The target was the SPX domain of the probable E3 ubiquitin-protein ligase BAH1-like from Arabidopsis thaliana.

Target sequence: MKFGETFTEYLHGEEEWFLEKCRFVEYKKLKKVLKKCKTCNSTKSDDGQIIPSATSSSLSDSCECKACPWCDQMFFEELMKEATDIAGFFRSRVRHLLHLHVATGMQRYMIRLRRCFTDEKQALVQEGQILIQYITMNAIAIRKILKKYDKVHSSENGKNFKL

Starting minibinder and initial baseline: MSREERYEQFRRFLVEDMLGEEQVNDFLDMLYEYMVEDPGGGEEGEAKRRRYEMLRDLVYDLYSSWKNNNDDDDEMLIELIRQVLELQQ

Structure prediction before any mutation:
């Protein structure tokens, strides 16, 4: 199964309340940005609108298609924003779960016994599992989209962008 | 900003800023206490222990995979997630 389909299935399996509170890698959107980069590198088309003047000479060198800075800016600006939001959310939620452990003066760990009923323990475990799944899937998505970026730009310097 | 600098930024967010090693260990200790405390024995106790072990392994493997930039681990990590989902009963 392609990763894009696997990631979509993951998103559909998550609860709506969780999806409303967190950021996910916009995998399809980033792929579309890379498609524009590919089009920009091979042929320059400003808007797809062509005046019958035929020459369309305004489309010439002024478009600056080689290693288009617009494509790089859109891709990395968006990906960095998403990654920052994802990491911040994950860290904040893990810290929240750890803070639910109140120090009682007992030794050893920052994590102390919670004075909670079985249902509250179950909820904490469930959120912990959701968070592990969340960060793993989004981390893989970032690595996968960076691999796609390398494929679009690999011919420029002969180097692969690797994590 | 160069591609190498951008790569390092993503690594920092996912490895260094997301979870430090101490926070990872504290998080797993918490899960152990809640998931494995008072294992009932038998099938239910063994299932709880197995679930904790899968989560622990997933977290350590993710951390190692990103710290060492090991692209080969992605399919293993996805499979581990699927196994965790199947054990949510």
């Amino acid at each position: 199964m392609k990763f894009g389909e696997t990631f979509t299935e993951y998103l559909h399996g998550e609860e709506e309340w969780f999806l409303e509170k967190c950021r996910f890698v916009e995998y399809k959107k980033l792929k579309k940005v890379l498609k524009k980069c590919k089009t920009c590198n091979s042929t320059k088309s400003d808007d797809g609108q062509i005046i019958p003047s035929a020459t369309s000479s305004s489309l010439s060198d002024s478009c600056e298609c080689k290693a288009c800075p617009w494509c790089d800016q859109m891709f990395f600006e968006e990906l960095m924003k998403e990654a920052t939001d994802i990491a911040g959310f994950f860290r904040s939620r893990v810290r929240h779960l750890l803070h639910l452990h109140v120090a009682t003066g007992m030794q050893r760990y920052m994590i102390r016994l919670r004075r909670c009923f079985t249902d509250e323990k179950q909820a904490l475990v469930q959120e912990g599992q959701i968070l592990i799944q969340y960060i793993t899937m989004n981390a893989i998505a970032i690595r996968k989209i960076l691999k796609k970026y390398d494929k679009v730009h690999s011919s420029e310097n002969g180097k692969n962008f690797k994590l | 900003m160069s591609r190498e600098e951008r790569y390092e930024q993503f690594r920092r967010f996912l490895v260094e800023d997301m979870l430090g090693e101490e926070q990872v260990n504290d998080f797993l200790d918490m899960l152990y206490e809640y998931m494995v405390e008072d294992p009932g024995g038998g099938e239910e106790g063994e299932a709880k222990r197995r679930r904790y072990e899968m989560l622990r392994d997933l977290v350590y493997d993710l951390y190692s995979s990103w710290k060492n930039n090991n692209d080969d681990d992605d399919e293993m990590l996805i499979e581990l997630i699927r196994q965790v989902l199947e054990l949510q009963q």

All structures and effects on binding described here were predicted by computation, and none was measured.

The first step, D to E at position 17 with I to V at position 81, was predicted to be neutral for binding. In helix 1, the longer glutamate kept the backbone hydrogen bond to target R91 and added a salt bridge with it. In helix 4, valine lay against target Q133 and T136 as isoleucine had. A few packing contacts were lost elsewhere, perhaps offsetting the new bridge, and the baseline stayed.

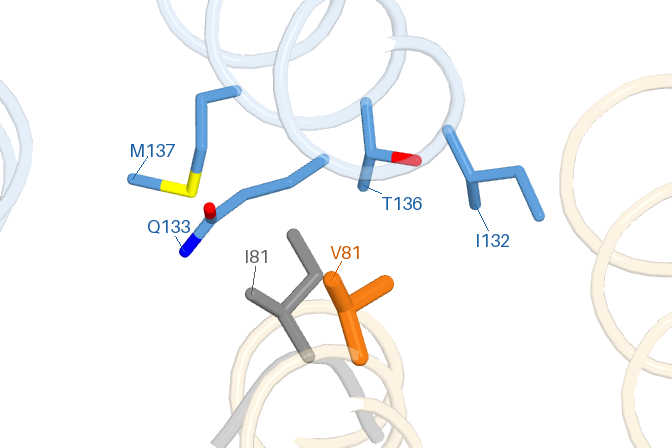
I to V at position 81, with the old side chain in gray, the new one in orange and target I132, Q133, T136 and M137 in blue. Only one of the repeated predictions is pictured each time, with dashes for its possible hydrogen bonds; the description keeps to bonds found in a majority of the models.

Our calculations indicated that R to I at position 3 with F to S at position 13 strongly disfavored complex formation. In helix 1, R3 had rested on target Y149, and F13 on target M80 and T84. The variant could not be placed reliably and was dropped. Replacing an aromatic ring with a small polar group plausibly removed important packing, though either substitution could have been responsible.

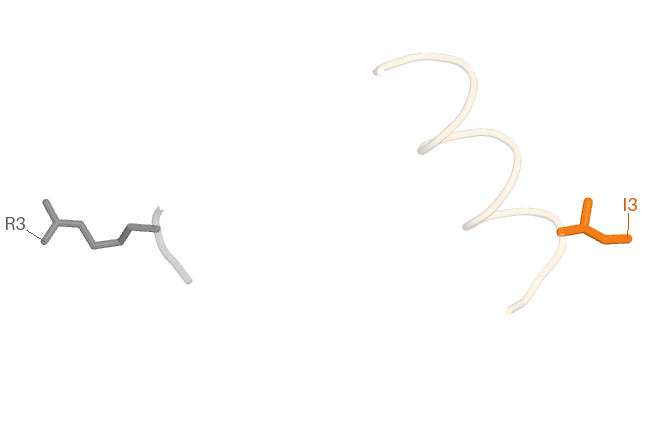
R to I at position 3, with the old binder laid onto the new pose and no target residue close enough to draw.

Bearing E to D at position 37 and L to W at position 55, the binder was expected to bind with about unchanged strength. D37 formed a salt bridge with target R114, where E37 had lacked a consistent partner. In helix 3, tryptophan kept leucine's contact with target Q129 and extended to I132. There seemed to be room for the larger ring, but neither substitution was kept.

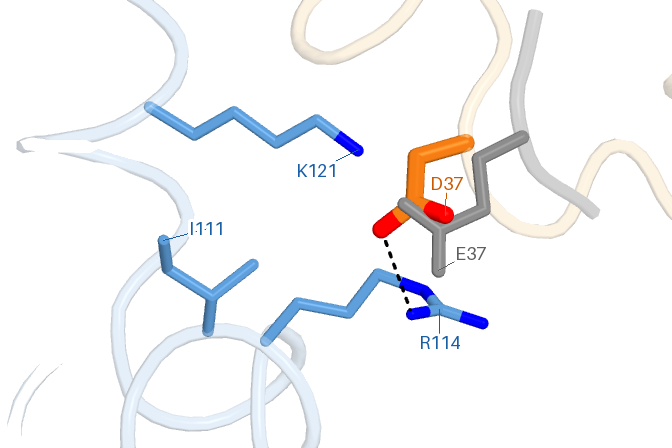
E to D at position 37 near target I111, R114 and K121, with the old binder laid onto the new pose.

The likely effect of D to F at position 17 with L to F at position 31 was weaker modelled binding. F17 retained the backbone hydrogen bond to target R91 and lay against A87 and R91. F31 reached target V125 and G128, whereas leucine had made no lasting contact. Meanwhile, binder F13, D74 and L85 lost packing, suggesting that the added bulk disturbed the fit elsewhere. The pair was discarded.

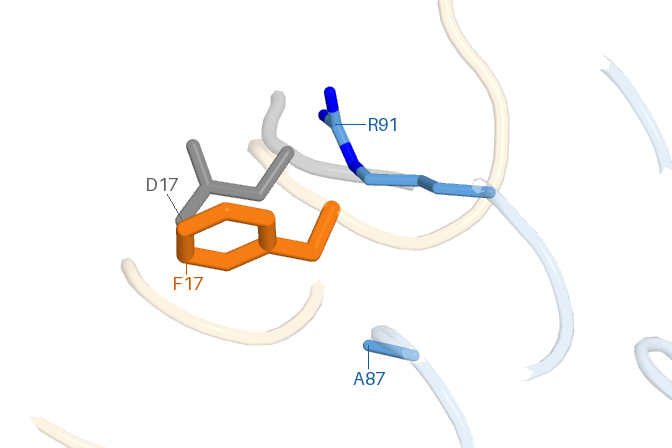
D to F at position 17, with target A87 and R91.

For binding to the target, R to F at position 6 with L to Y at position 77 was computed to be highly detrimental. R6 had leaned on target F76, while F6 also spread over L79, M80, I142 and L146. The binder shifted, and its F10 lost target L79 and M80, so the two rings may have competed for one hydrophobic patch. Y77 lost even leucine's marginal contact with target T136 and I140. The baseline was retained.

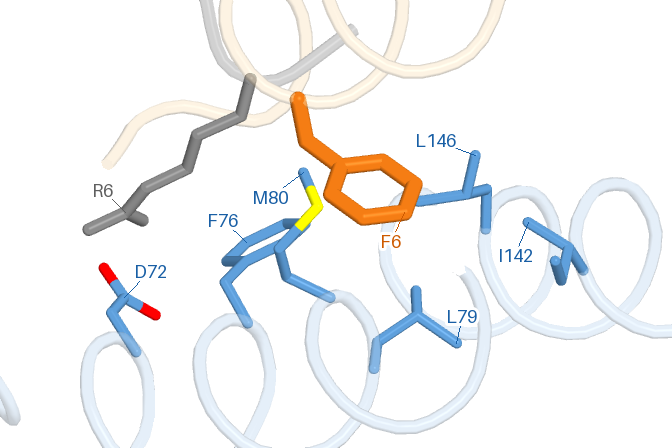
R to F at position 6, with target F76, L79, M80, I142 and L146.

The calculations indicated that L to F at position 31 with D to Q at position 71 disfavored complex formation. F31 met target V125, G128 and I132. In the loop before helix 4, glutamine stayed against target R143 but lacked the charge for aspartate's salt bridge with K147, and binder E75 lost its bridge to target K144. Both variants containing F31 had now been rejected, which cast suspicion on it without isolating its effect.

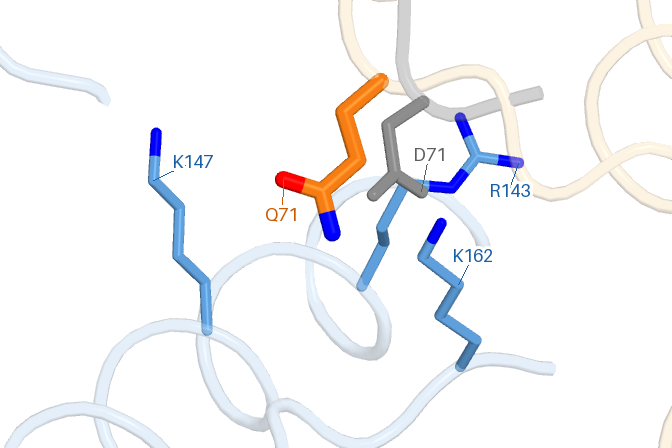
D to Q at position 71, with target R143, K147 and K162.

With D to F at position 26 and M to F at position 35, the binder was predicted to bind less strongly. Both rings broadened the contacts of helix 2: position 26 added target L97 and H101 to L98, and position 35 added target Q129 to V125. However, the binder moved, separating its F10 from target L146 and its F13 from target M80. Bulk on helix 2 may have come at the expense of helix 1, and neither substitution was adopted.

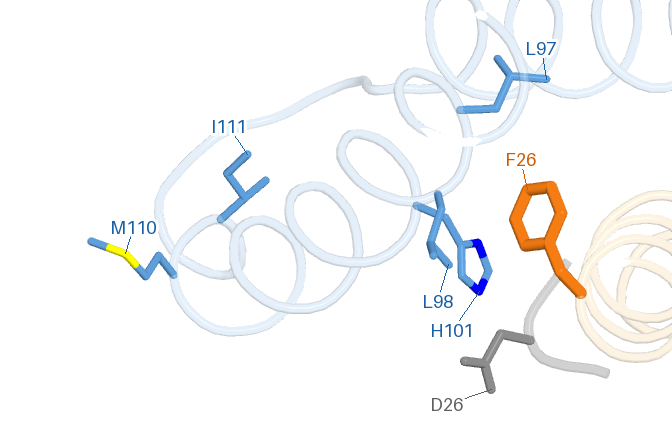
D to F at position 26, with target L97, L98 and H101.

The expected effect of Y to N at position 34 with E to W at position 75 was much weaker binding. Y34 had nestled against target H101 and L124, and E75 had paired with target K144. Asparagine offered far less packing surface and tryptophan no charge, so either loss might have mattered. No dependable model of the complex emerged, and the baseline stood.

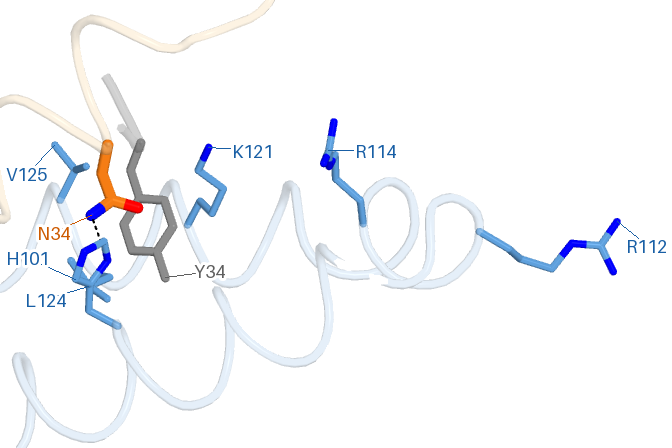
Y to N at position 34, with target H101, K121, L124 and V125.

In the next step, F to L at position 10 with D to E at position 26 was predicted to be neutral for binding. Leucine preserved phenylalanine's contacts with target L79, M80 and L146 while giving up A83, suggesting that this patch could accept an aliphatic side chain. E26 only grazed target L98, on which aspartate had rested. Neither was carried forward.

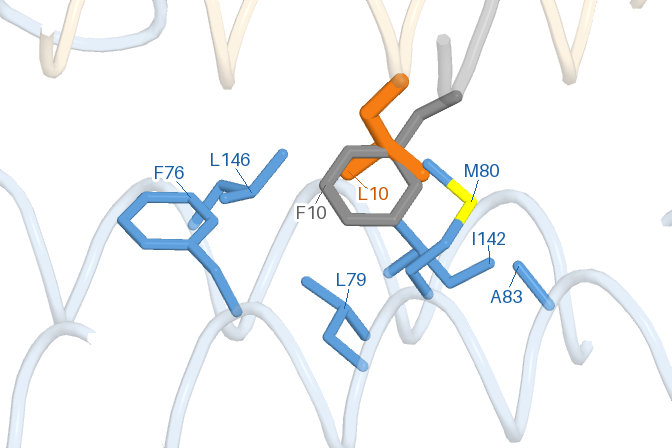
F to L at position 10, with target L79, M80, A83 and L146.

Our calculations found R to Y at position 3 with M to Y at position 35 roughly neutral toward complex formation. The binder settled differently, with position 3 leaving target Y149 to contact Q73 and hydrogen-bond to its backbone. Y35 kept methionine's contact with target V125 and added a hydrogen bond to Q129. Packing lost by binder R6, F10 and F13 may have cancelled these gains, and the baseline was unchanged.

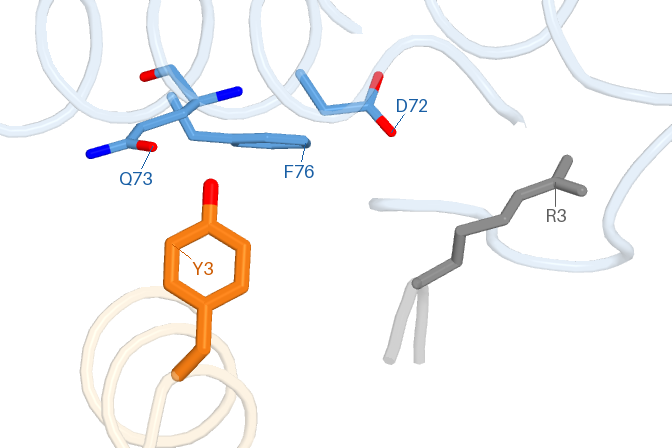
R to Y at position 3 near target D72, Q73 and F76, with the old binder laid onto the new pose.

Carrying M to L at position 18, D to F at position 26 and I to M at position 78, the binder was predicted to bind far less strongly. M18 had contacted target A87 and I135, D26 target L98, and I78 target F3, T6 and I140. Altered branching at positions 18 and 78 could have spoiled the fit, and F26 had already appeared in an unfavorable pair. With no reliable placement to reveal the cause, the variant was set aside.

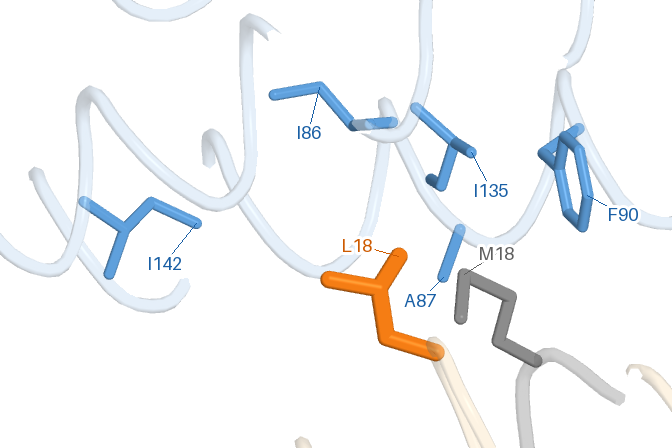
M to L at position 18, with target I86, A87, F90, I135 and I142.

The likely effect of Y to R at position 7 with G to D at position 20 was stronger computed binding. Position 7 traded packing against target F161 for a salt bridge with D150. In the loop after helix 1, aspartate paired with target R91, where glycine had had no regular partner. Binder F13, L19 and Q23 also gained contacts. Matching the target's charges near both ends of helix 1 plausibly helped, and the pair entered the baseline together.

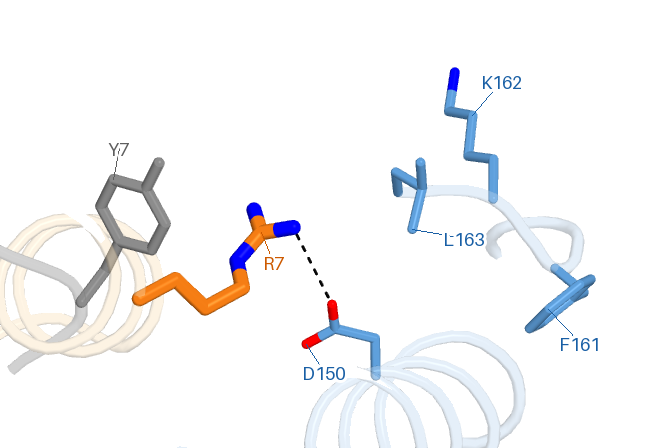
Y to R at position 7, with target D150, F161, K162 and L163.

Against this baseline, F to L at position 10 with D to L at position 71 was modelled as neutral for binding. L10 held on to target F76, L79, M80 and L146 and exchanged I142 for F161, again suggesting tolerance for leucine. L71 gave up a salt bridge with target R143 but lay along R143 and K147, whose long side chains offer nonpolar surface. The substitutions were not kept.

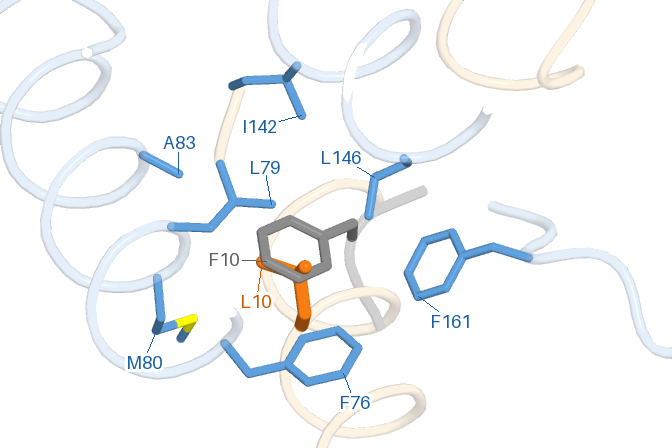
F to L at position 10, with target F76, L79, M80, I142, L146 and F161.

The calculations indicated that D to E at position 17, D to L at position 71 and L to D at position 77 together favored complex formation. E17 again added a salt bridge to target R91, while position 71 swapped its bridge with target R143 for a backbone hydrogen bond. D77 kept leucine's contact with target I140 and formed salt bridges with R143 and K144, as binder D74 switched its charge pairing from target R143 to K144 and K147. E17 and L71 had each appeared in neutral pairs, which pointed to D77 or the combination, although no variant isolated it. All three joined the baseline.

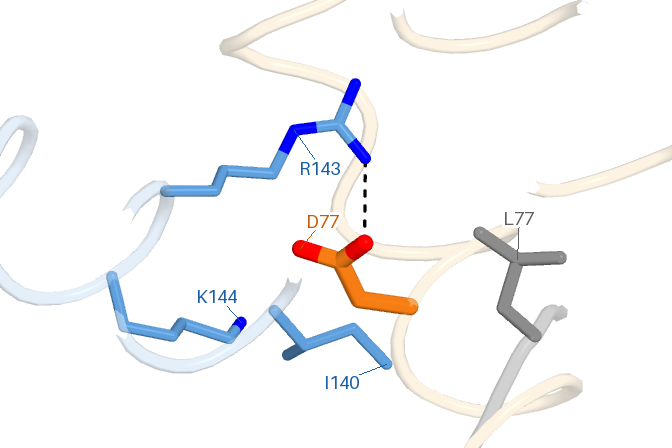
L to D at position 77 near target I140, R143 and K144, with the old binder laid onto the new pose.

Bearing Q to R at position 9 and L to M at position 14, the binder was expected to bind slightly more strongly. Arginine rested on target M80 as glutamine had. Methionine kept leucine's contact with target A139 and also reached I142, as did binder F10. Fuller packing around target I142 may have supplied the small gain, and both substitutions were retained.

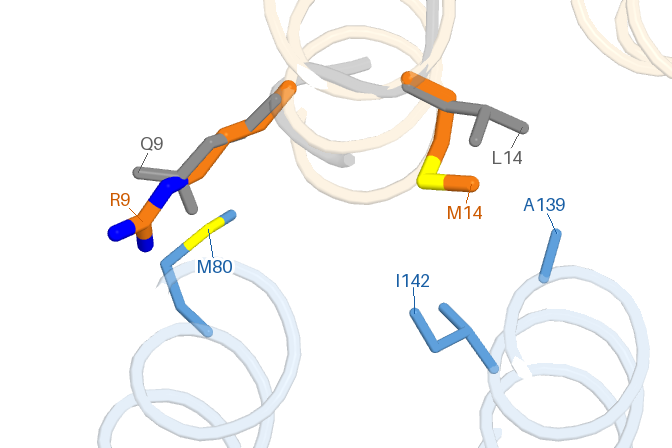
L to M at position 14 and Q to R at position 9, with target M80, A139 and I142.

This variant was the best overall, with far better predicted binding than the start. It differed from the start by carrying R7, R9, M14, E17, D20, L71 and D77.

Final sequence: MSREERRERFRRFMVEEMLDEEQVNDFLDMLYEYMVEDPGGGEEGEAKRRRYEMLRDLVYDLYSSWKNNNLDDDEMDIELIRQVLELQQ

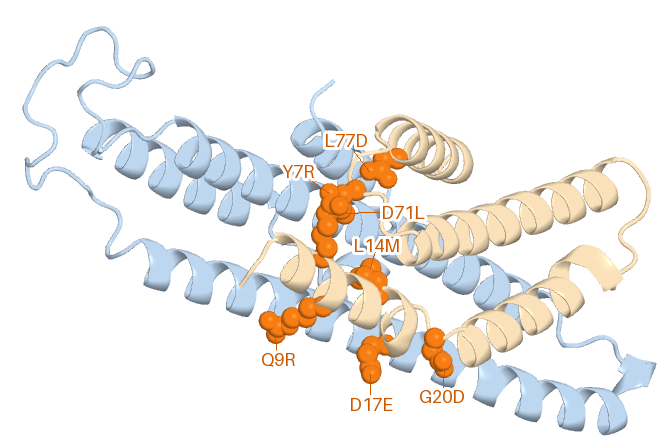
The final complex, with the target in pale blue, the binder in pale orange and side chains that differ from the start as orange spheres.

The predictions favored a hydrophobic binding face bordered by complementary charges. In the confidently modelled final complex, binder F10, F13, M14 and M18 covered the target surface around M80, A87, I135 and I142, with leucine apparently tolerated at position 10. Binder F27, M30 and Y34 supplied large side chains to target V94, L97, H101 and L124. Binder L55, L58, V59, L62 and W66 lined the target helix from Q129 to R143, and binder I81, V84 and L85 added aliphatic packing near target F3, Y10 and M137.

At the edges, the favored designs had acidic residues at positions 74 and 77, facing target R143, K144 and K147. They also had acids at positions 17 and 20 near target R91, and arginines early in helix 1 near target D150. Regional charge may have mattered more than any one pair: in the final model, binder R3 and R6 engaged target D150 in place of R7, and the salt bridges to target R91 were absent.

The predictions argued against combinations that put small polar residues at positions 13 or 34, introduced phenylalanine at positions 6, 17, 26, 31 or 35, or reshaped positions 18 and 78, though none of these substitutions was tested alone. Added rings often gained local contacts while established ones were lost, so the favored approach was to preserve the hydrophobic fit and match the charges around it.